# Shaping a minibinder against a protein tyrosine phosphatase

Target, a protein tyrosine phosphatase: MAFDHILVVCVGNICRSPMAEALLKQRFPNKTIDSAGVGALVGHPADPAALEIMSKQQIDITNHVAKQIDEQLAKKADLIFTMSDGQTKWIEERWPFCRGKTFKLGHWIDKDIADPYKHEISAFETAHQDIVDGLEQWADKIG

Starting minibinder, 63 residues: MKLTEKQRNAAQSALNYGIMLKEFEPDVEFDVDDLAIEFMIKYYGYSEALAKAMLEAYKKEQQ

Folding the sequences together gives this model.
């Protein structure tokens, strides 16, 4: 079972999913990794806090441009990661063909990855750590 | 007012972001329009007055 195309989803596509996309690209350089939002701030770069956190990890996401999830992105993905059970349900209701390939990133740590919006940089650091922890549990399963 | 394509995109995206945040945080009391105006200011750099006018114009286009 090859997961060659992975789509990571959050709400705005400026905080959580750009960080997760970058971490997945780093871990799986031979896979196609993409991100989108269910209510994306289309055209906007990653949030300055996300840029700062990733820069501390020597990962440059300054080229990120937020985009809205659509049917084509959902169809192309072999695996879709969300930040919460709510986002998973939202996607599966709109595109039933996503059932069975959509999972929250925090599934194996039994945790939703909280939206850091309107919070201090520490909330962004917490979201980053939760993404790292969730990805670590997924790594052997993705291959 | 008459929206440019850039203004329309900003209003649409900001409103959709607010709607989706409310969808996933239903227990939090907030006004979606107020959030959209905030997002147009914070993320797209518009003044409060212009953001309010843009949102009003965008919503009229959707009628």
């Amino acid at each position: 079972m090859a997961f060659d195309h992975i789509l990571v989803v959050c709400v705005g596509n400026i905080c959580r999913s750009p960080m997760a996309e970058a971490l997945l690209k780093q871990r799986f350089p031979n896979k196609t990794i993409d991100s989108a939002g269910v209510g994306a701030l289309v055209g906007h770069p990653a949030d300055p806090a996300a840029l700062e956190i990733m820069s501390k990890q020597q990962i440059d996401i300054t080229n990120h441009v937020a985009k809205q999830i659509d049917e084509q992105l959902a169809k192309k993905a072999d695996l879709i990661f969300t930040m919460s059970d709510g986002q998973t349900k939202w996607i599966e209701e709109r595109w039933p063909f996503c059932r069975g390939k959509t999972f929250k990133l925090g599934h194996w740590i039994d945790k939703d990855i909280a939206d850091p919006y309107k919070h201090e940089i520490s909330a962004f650091e917490t979201a980053h750590q939760d993404i790292v922890d969730g990805l670590e549990q997924w790594a052997d399963k993705i291959g | 007012m008459k929206l440019t394509e850039k203004q329309r995109n900003a209003a649409q995206s900001a409103l959709n972001y607010g709607i989706m945040l409310k969808e996933f945080e239903p227990d939090v009391e907030f006004d979606v329009d107020d959030l959209a105006i905030e997002f147009m200011i914070k993320y797209y750099g518009y003044s409060e007055a212009l953001a309010k006018a843009m949102l009003e114009a965008y919503k009229k286009e959707q009628q």

The site on the target is built mostly from loops. They present the nonpolar side chains of V11, I14, V38, L41 and V42, the glycines G12 and G39, the rings of H44 and Y117, and the positive charge of K118. A helical stretch adds G86, Q87 and W90.

The starting binder meets this surface with S13, Y17, M20, L21 and F24 from helix 1, and E38, F39, Y43 and Y44 from helix 2. Each step makes one or two substitutions in the current lead, the best design so far, and is judged against it. All structures and outcomes here are computed predictions, and none comes from an experiment.

## Step 1. What does K42→S do in helix 2?

The variant scores level with the current lead, so the starting design stays. The binder's K42 only grazes the target's Y117, and serine makes no lasting contact. There seems to be little to lose at this edge of the interface.

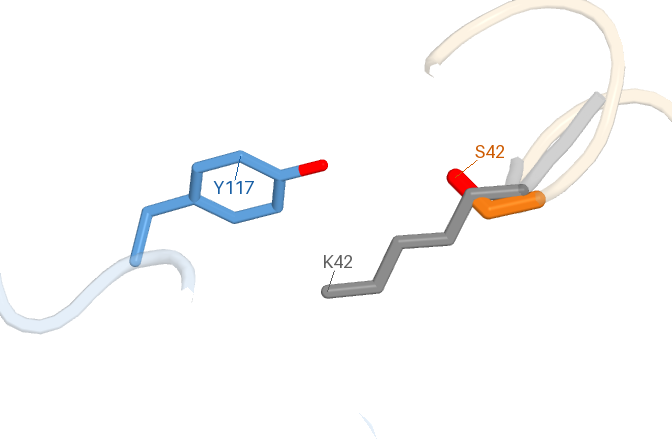
K42→S beside the target's Y117, with the old side chain in gray, the new one in orange and target residues in blue. Each close-up shows one of several predicted models, with close polar atoms joined by dashes; the description keeps to bonds found in a majority of the models.

## Step 2. How does L21→R fare in helix 1?

It gives a poorer predicted binder, and leucine stays. L21 rests against the target's V11, whereas the arginine variant cannot be placed reliably on the target. A long, charged side chain is probably a poor partner for that nonpolar spot.

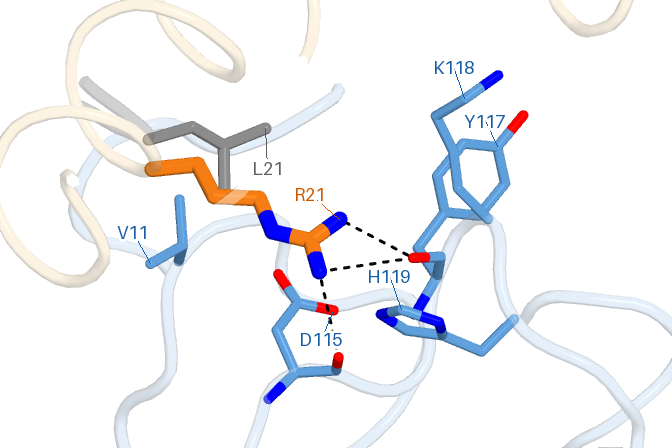
L21→R with the target's V11, D115, Y117 and K118.

## Step 3. What comes of pairing S13→D with Y44→I?

The pair scores below the current lead and is dropped. S13 in helix 1 and Y44 in helix 2 both lie against the target's L41, and Y44 also hydrogen-bonds to the target backbone at V42. The variant's position is uncertain, so its contacts are unknown. A charge beside a leucine, the loss of an aromatic ring, or both could be responsible.

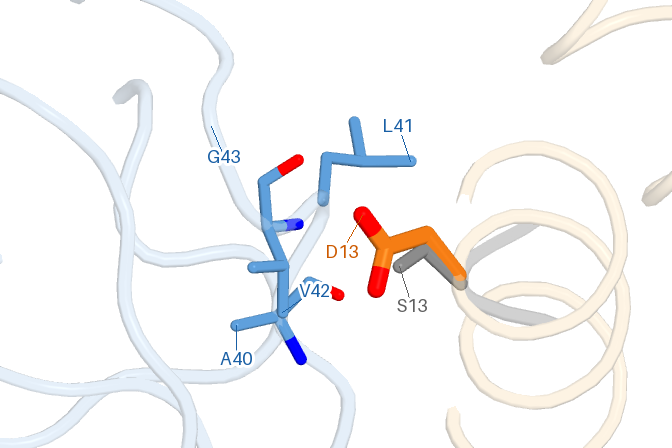
S13→D near the target's L41 and V42, with the variant laid onto the earlier design's pose.

## Step 4. What is the effect of Y43→K in helix 2?

This variant scores far below the current lead, which keeps its tyrosine. Y43 nestles among the target's I14, L41, H44 and Y117 and makes a backbone hydrogen bond to H44. With lysine, no dependable binding arrangement emerges. A thin, flexible, charged chain probably cannot replace the broad face of a ring here.

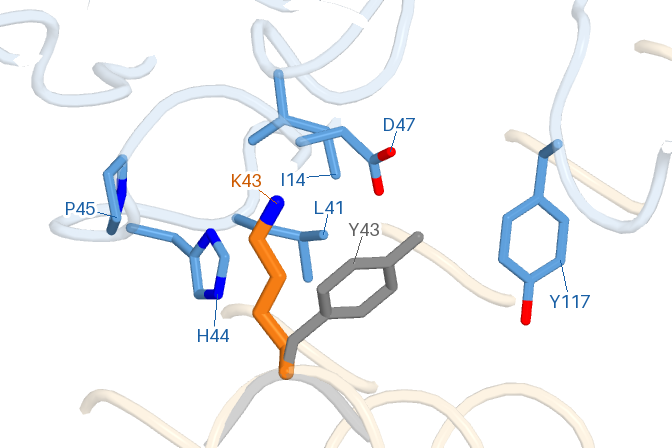
Y43→K among the target's I14, L41, H44 and Y117, overlaid on the earlier design's pose.

## Step 5. How do S13→T and Y17→N fare together?

They make a poorer predicted binder, and neither is kept. Both sit in helix 1, where S13 touches the target's L41 and Y17 covers its V11, G12, G39 and L41. The prediction leaves the variant's placement in doubt. Small, polar asparagine seems the likelier culprit, since threonine adds only a methyl group to serine, but this step cannot separate them.

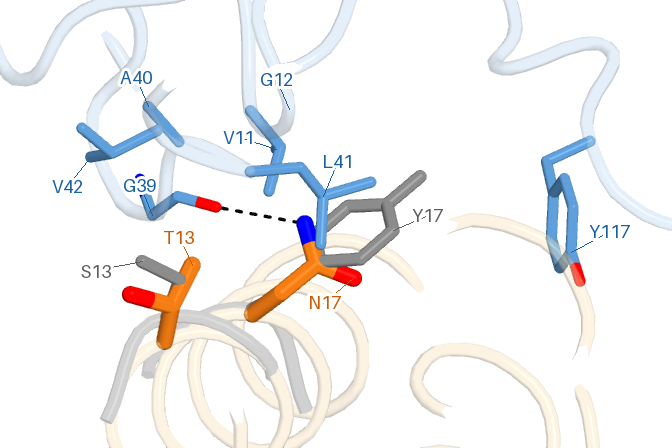
S13→T and Y17→N with the target's V11, G12, G39 and L41.

## Step 6. What happens with L21→V plus Y43→R?

The result is a far poorer predicted binder, and the current lead stands. The substitutions shorten the helix 1 side chain that meets the target's V11 and put a charge where the helix 2 ring meets its I14, L41, H44 and Y117. No trustworthy new contacts can be read. The large drop resembles that of Y43→K, which casts suspicion on arginine, though valine may contribute.

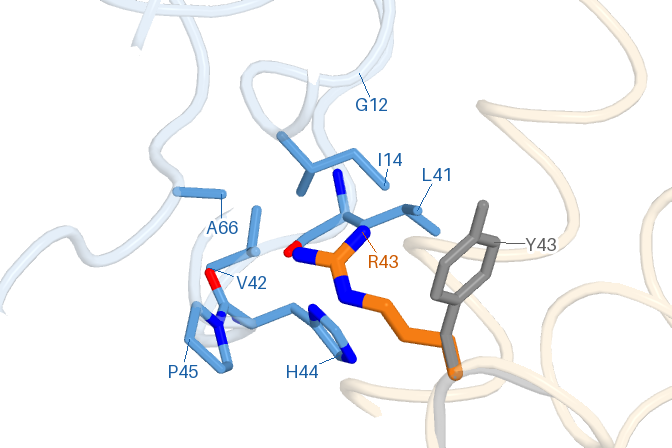
Y43→R near the target's I14, L41 and H44, superimposed on the earlier design's pose.

## Step 7. Where does Y17→V rank?

It scores below the current lead and is set aside. How the variant would sit is unclear, but the old contacts suggest a reason. The target's G12 and G39 have no side chains, so a flat ring can lie close to their backbone while reaching V11 and L41. Short, branched valine probably cannot span that patch.

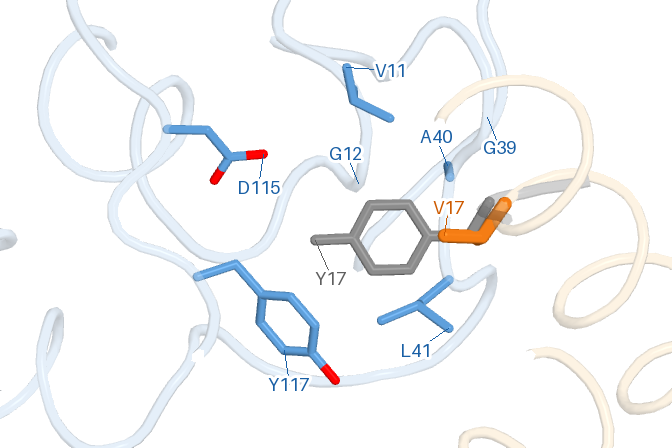
Y17→V facing the target's V11, G12, G39 and L41.

## Step 8. What does Y44→F do in helix 2?

The two designs score about the same, so tyrosine remains. Removing the hydroxyl costs the hydrogen bond to the target's V42 backbone, and the ring now only brushes the target's L41 and V42. That bond appears to add little, perhaps because water can satisfy the same groups.

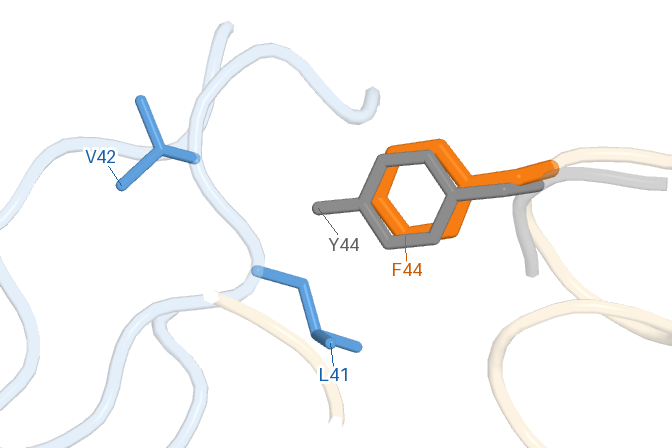
Y44→F beside the target's L41 and V42.

## Step 9. What comes of pairing Y17→F with E25→D?

The pair scores above the current lead and takes its place, carrying both substitutions forward. F17 keeps the target's V11, G12 and L41 as partners and trades G39 for Y117. Binder position 25, in a loop, makes no steady contact with either side chain. Elsewhere, the binder's S13 leaves the target's L41, and its Y43 loses the backbone hydrogen bond to H44.

These contacts do not clearly explain the gain, and neither substitution can be credited alone.

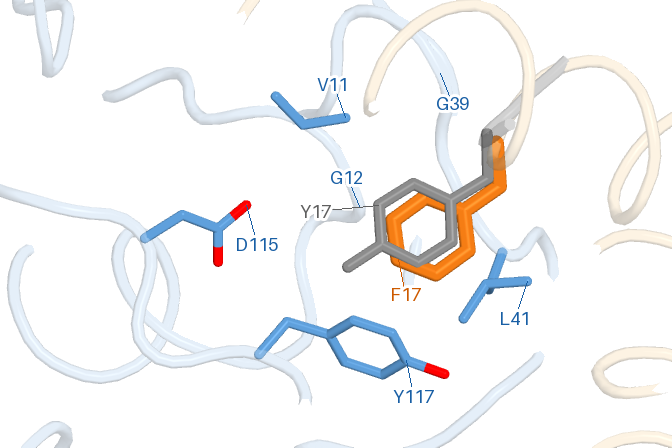
Y17→F with the target's V11, G12, G39, L41 and Y117.

## Step 10. How does F24→L fare in helix 1?

Leucine makes a far poorer predicted binder, so F24 stays. In the current lead, the ring lies against the target's V38, G86, Q87 and W90, whereas leucine reaches only G86 and Q87. The binder's L21 also loses touch with the target's Y117. Hydrogen bonds gained between the binder's Y43 and the target's H44 and D47 do not compensate.

Being nonpolar is apparently not enough here. The reach and flat face of the ring likely matter, especially beside the target's aromatic W90.

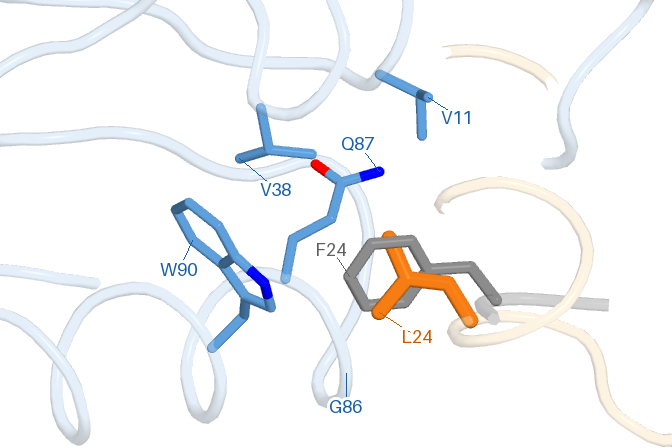
F24→L with the target's V38, G86, Q87 and W90.

## Step 11. What is the effect of F39→A in helix 2?

The variant scores far above the current lead and replaces it. F39 leaned on the target's Y117, while alanine just skims its L41. Over in helix 1, the binder's N16 gains hydrogen bonds to the target's Q68 and V38 backbone.

A plausible reading is that the bulky ring keeps the binder from settling, and trimming it lets the other helix engage more fully. A side chain can touch the target and still hinder the overall fit.

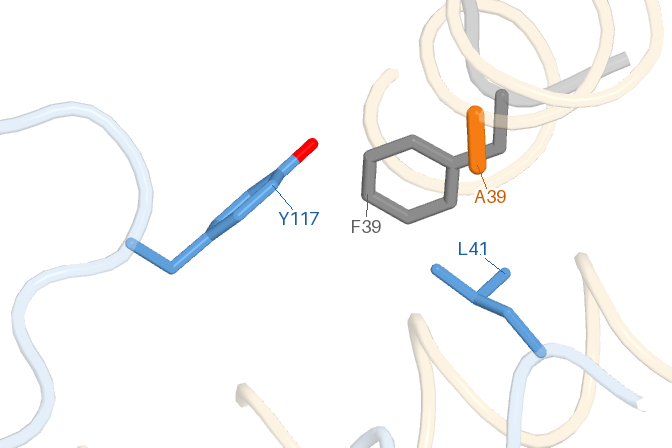
F39→A near the target's L41 and Y117.

## Step 12. Where does the reversal F17→Y rank?

It scores on a par with the current lead, which retains F17. Both rings cover the target's V11, G12, G39, L41 and Y117. With tyrosine, the binder's S13 parts from the target's V42 and its N16 loses the bond to the V38 backbone, at no evident cost. In this background either ring serves, another reason for caution in assigning the gain of step 9.

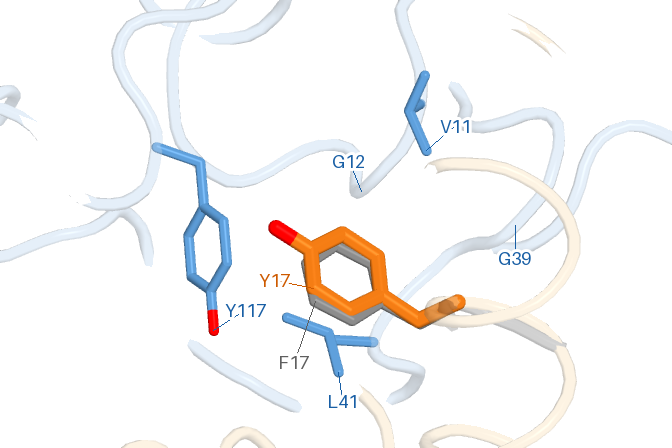
F17→Y against the target's V11, G12, G39, L41 and Y117.

## Step 13. What does Y43→W do in helix 2?

Tryptophan gives a poorer predicted binder and is not adopted. It preserves contact with the target's I14, L41, H44 and Y117, along with the backbone hydrogen bond to H44. It also hydrogen-bonds to Y117, but merely presses against the target's D47, with which tyrosine formed a hydrogen bond.

The contacts alone do not settle the cause. Tyrosine's hydroxyl may suit the acidic D47 better, or the larger ring may fit less comfortably.

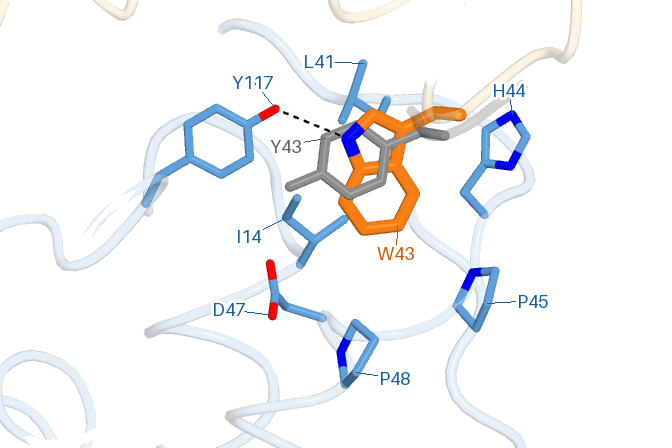
Y43→W among the target's I14, L41, H44, D47 and Y117.

## Step 14. How do F17→L and L21→M fare together?

They score far below the current lead, and both are discarded. L17 holds on to the target's L41 and Y117 but gives up V11, G12 and G39. M21 keeps the target's Y117 and likewise lets go of V11. The binder's S13 and F30 also lose their respective target partners, V42 and K118.

Both new side chains are nonpolar, so the loss probably reflects shape, with these helix 1 positions no longer covering the patch around V11. The share of each is unknown.

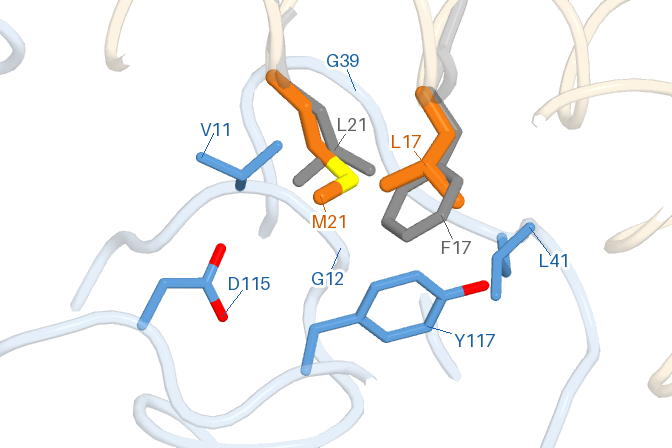
F17→L and L21→M with the target's V11, G12, G39, L41 and Y117.

## Step 15. What happens with F30→E plus A39→Q?

The combination is a poorer predicted binder, leaving the current lead in place. In the binder's loop, F30 rested against the target's K118, and glutamate forms a salt bridge with it instead. In helix 2, Q39 contacts the target's L41 and hydrogen-bonds to its Y117, while the binder's L21 loses the target's V11.

Renewed bulk at position 39 may disturb the seating of helix 1. That would agree with step 11, although glutamine is not tested alone.

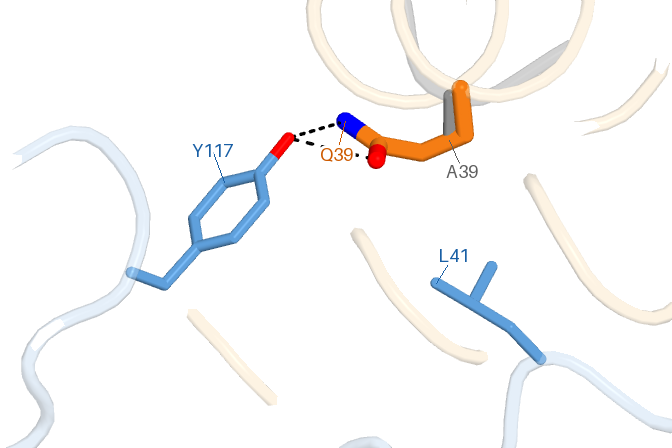
A39→Q beside the target's L41 and Y117.

## Step 16. What happens with F30→E plus I37→V?

This pair yields a better predicted binder and becomes the current lead. E30 again forms a salt bridge with the target's K118, which also pairs with the binder's E38. Position 37 in helix 2 has no lasting target contact before or after.

Matching the lysine's charge is a reasonable explanation, but an indirect effect of valine cannot be excluded. Since steps 15 and 16 share E30, their difference lies in the accompanying substitutions.

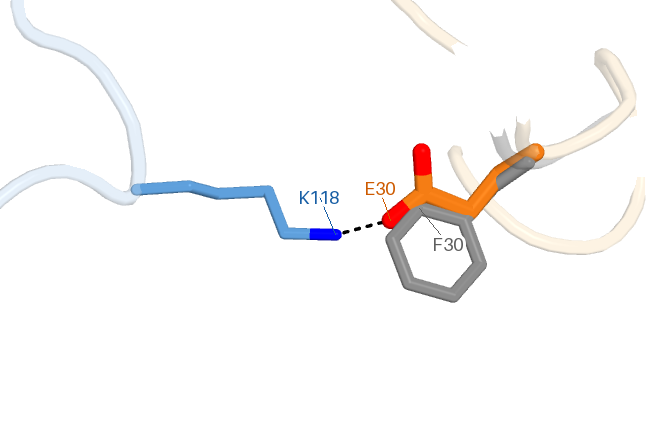
F30→E with the target's K118.

## The resulting design

The design from step 16 is the best of the series and scores far above the start, with a confidently predicted interface. It carries Y17→F, E25→D, F30→E, I37→V and F39→A.

Final sequence: MKLTEKQRNAAQSALNFGIMLKEFDPDVEEDVDDLAVEAMIKYYGYSEALAKAMLEAYKKEQQ

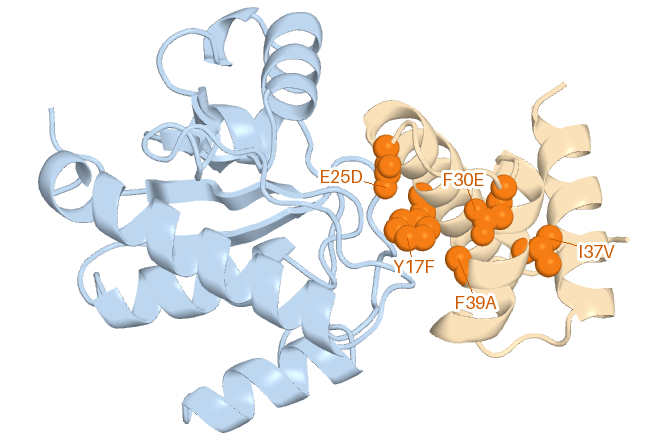
The whole final complex, with the target in pale blue, the binder in pale orange and the side chains that differ from the start as orange spheres.

## What this target wants from a binder

The predictions favor aromatic rings at binder positions 17, 24 and 43. Position 17 takes phenylalanine or tyrosine over the target's V11, G12, G39 and L41. Position 24 does much better with phenylalanine than leucine against the target's V38 and W90. At 43, tyrosine is the best residue tried, fitting among the target's I14, L41, H44 and Y117 and hydrogen-bonding to D47. The binder's M20 and L21 extend the nonpolar face, and position 44 accepts tyrosine or phenylalanine.

Around that core, the predictions favor a small residue, alanine, at binder position 39, accompanied by hydrogen bonds from N16 to the target's V38 and Q68. The best design also offers the acidic E30 and E38 to the target's K118, though the benefit of E30 is not isolated.

The binder features to avoid, by these predictions, are positive charge at 21 or 43, tryptophan at 43, smaller nonaromatic side chains at 17 or 24, and bulk at 39.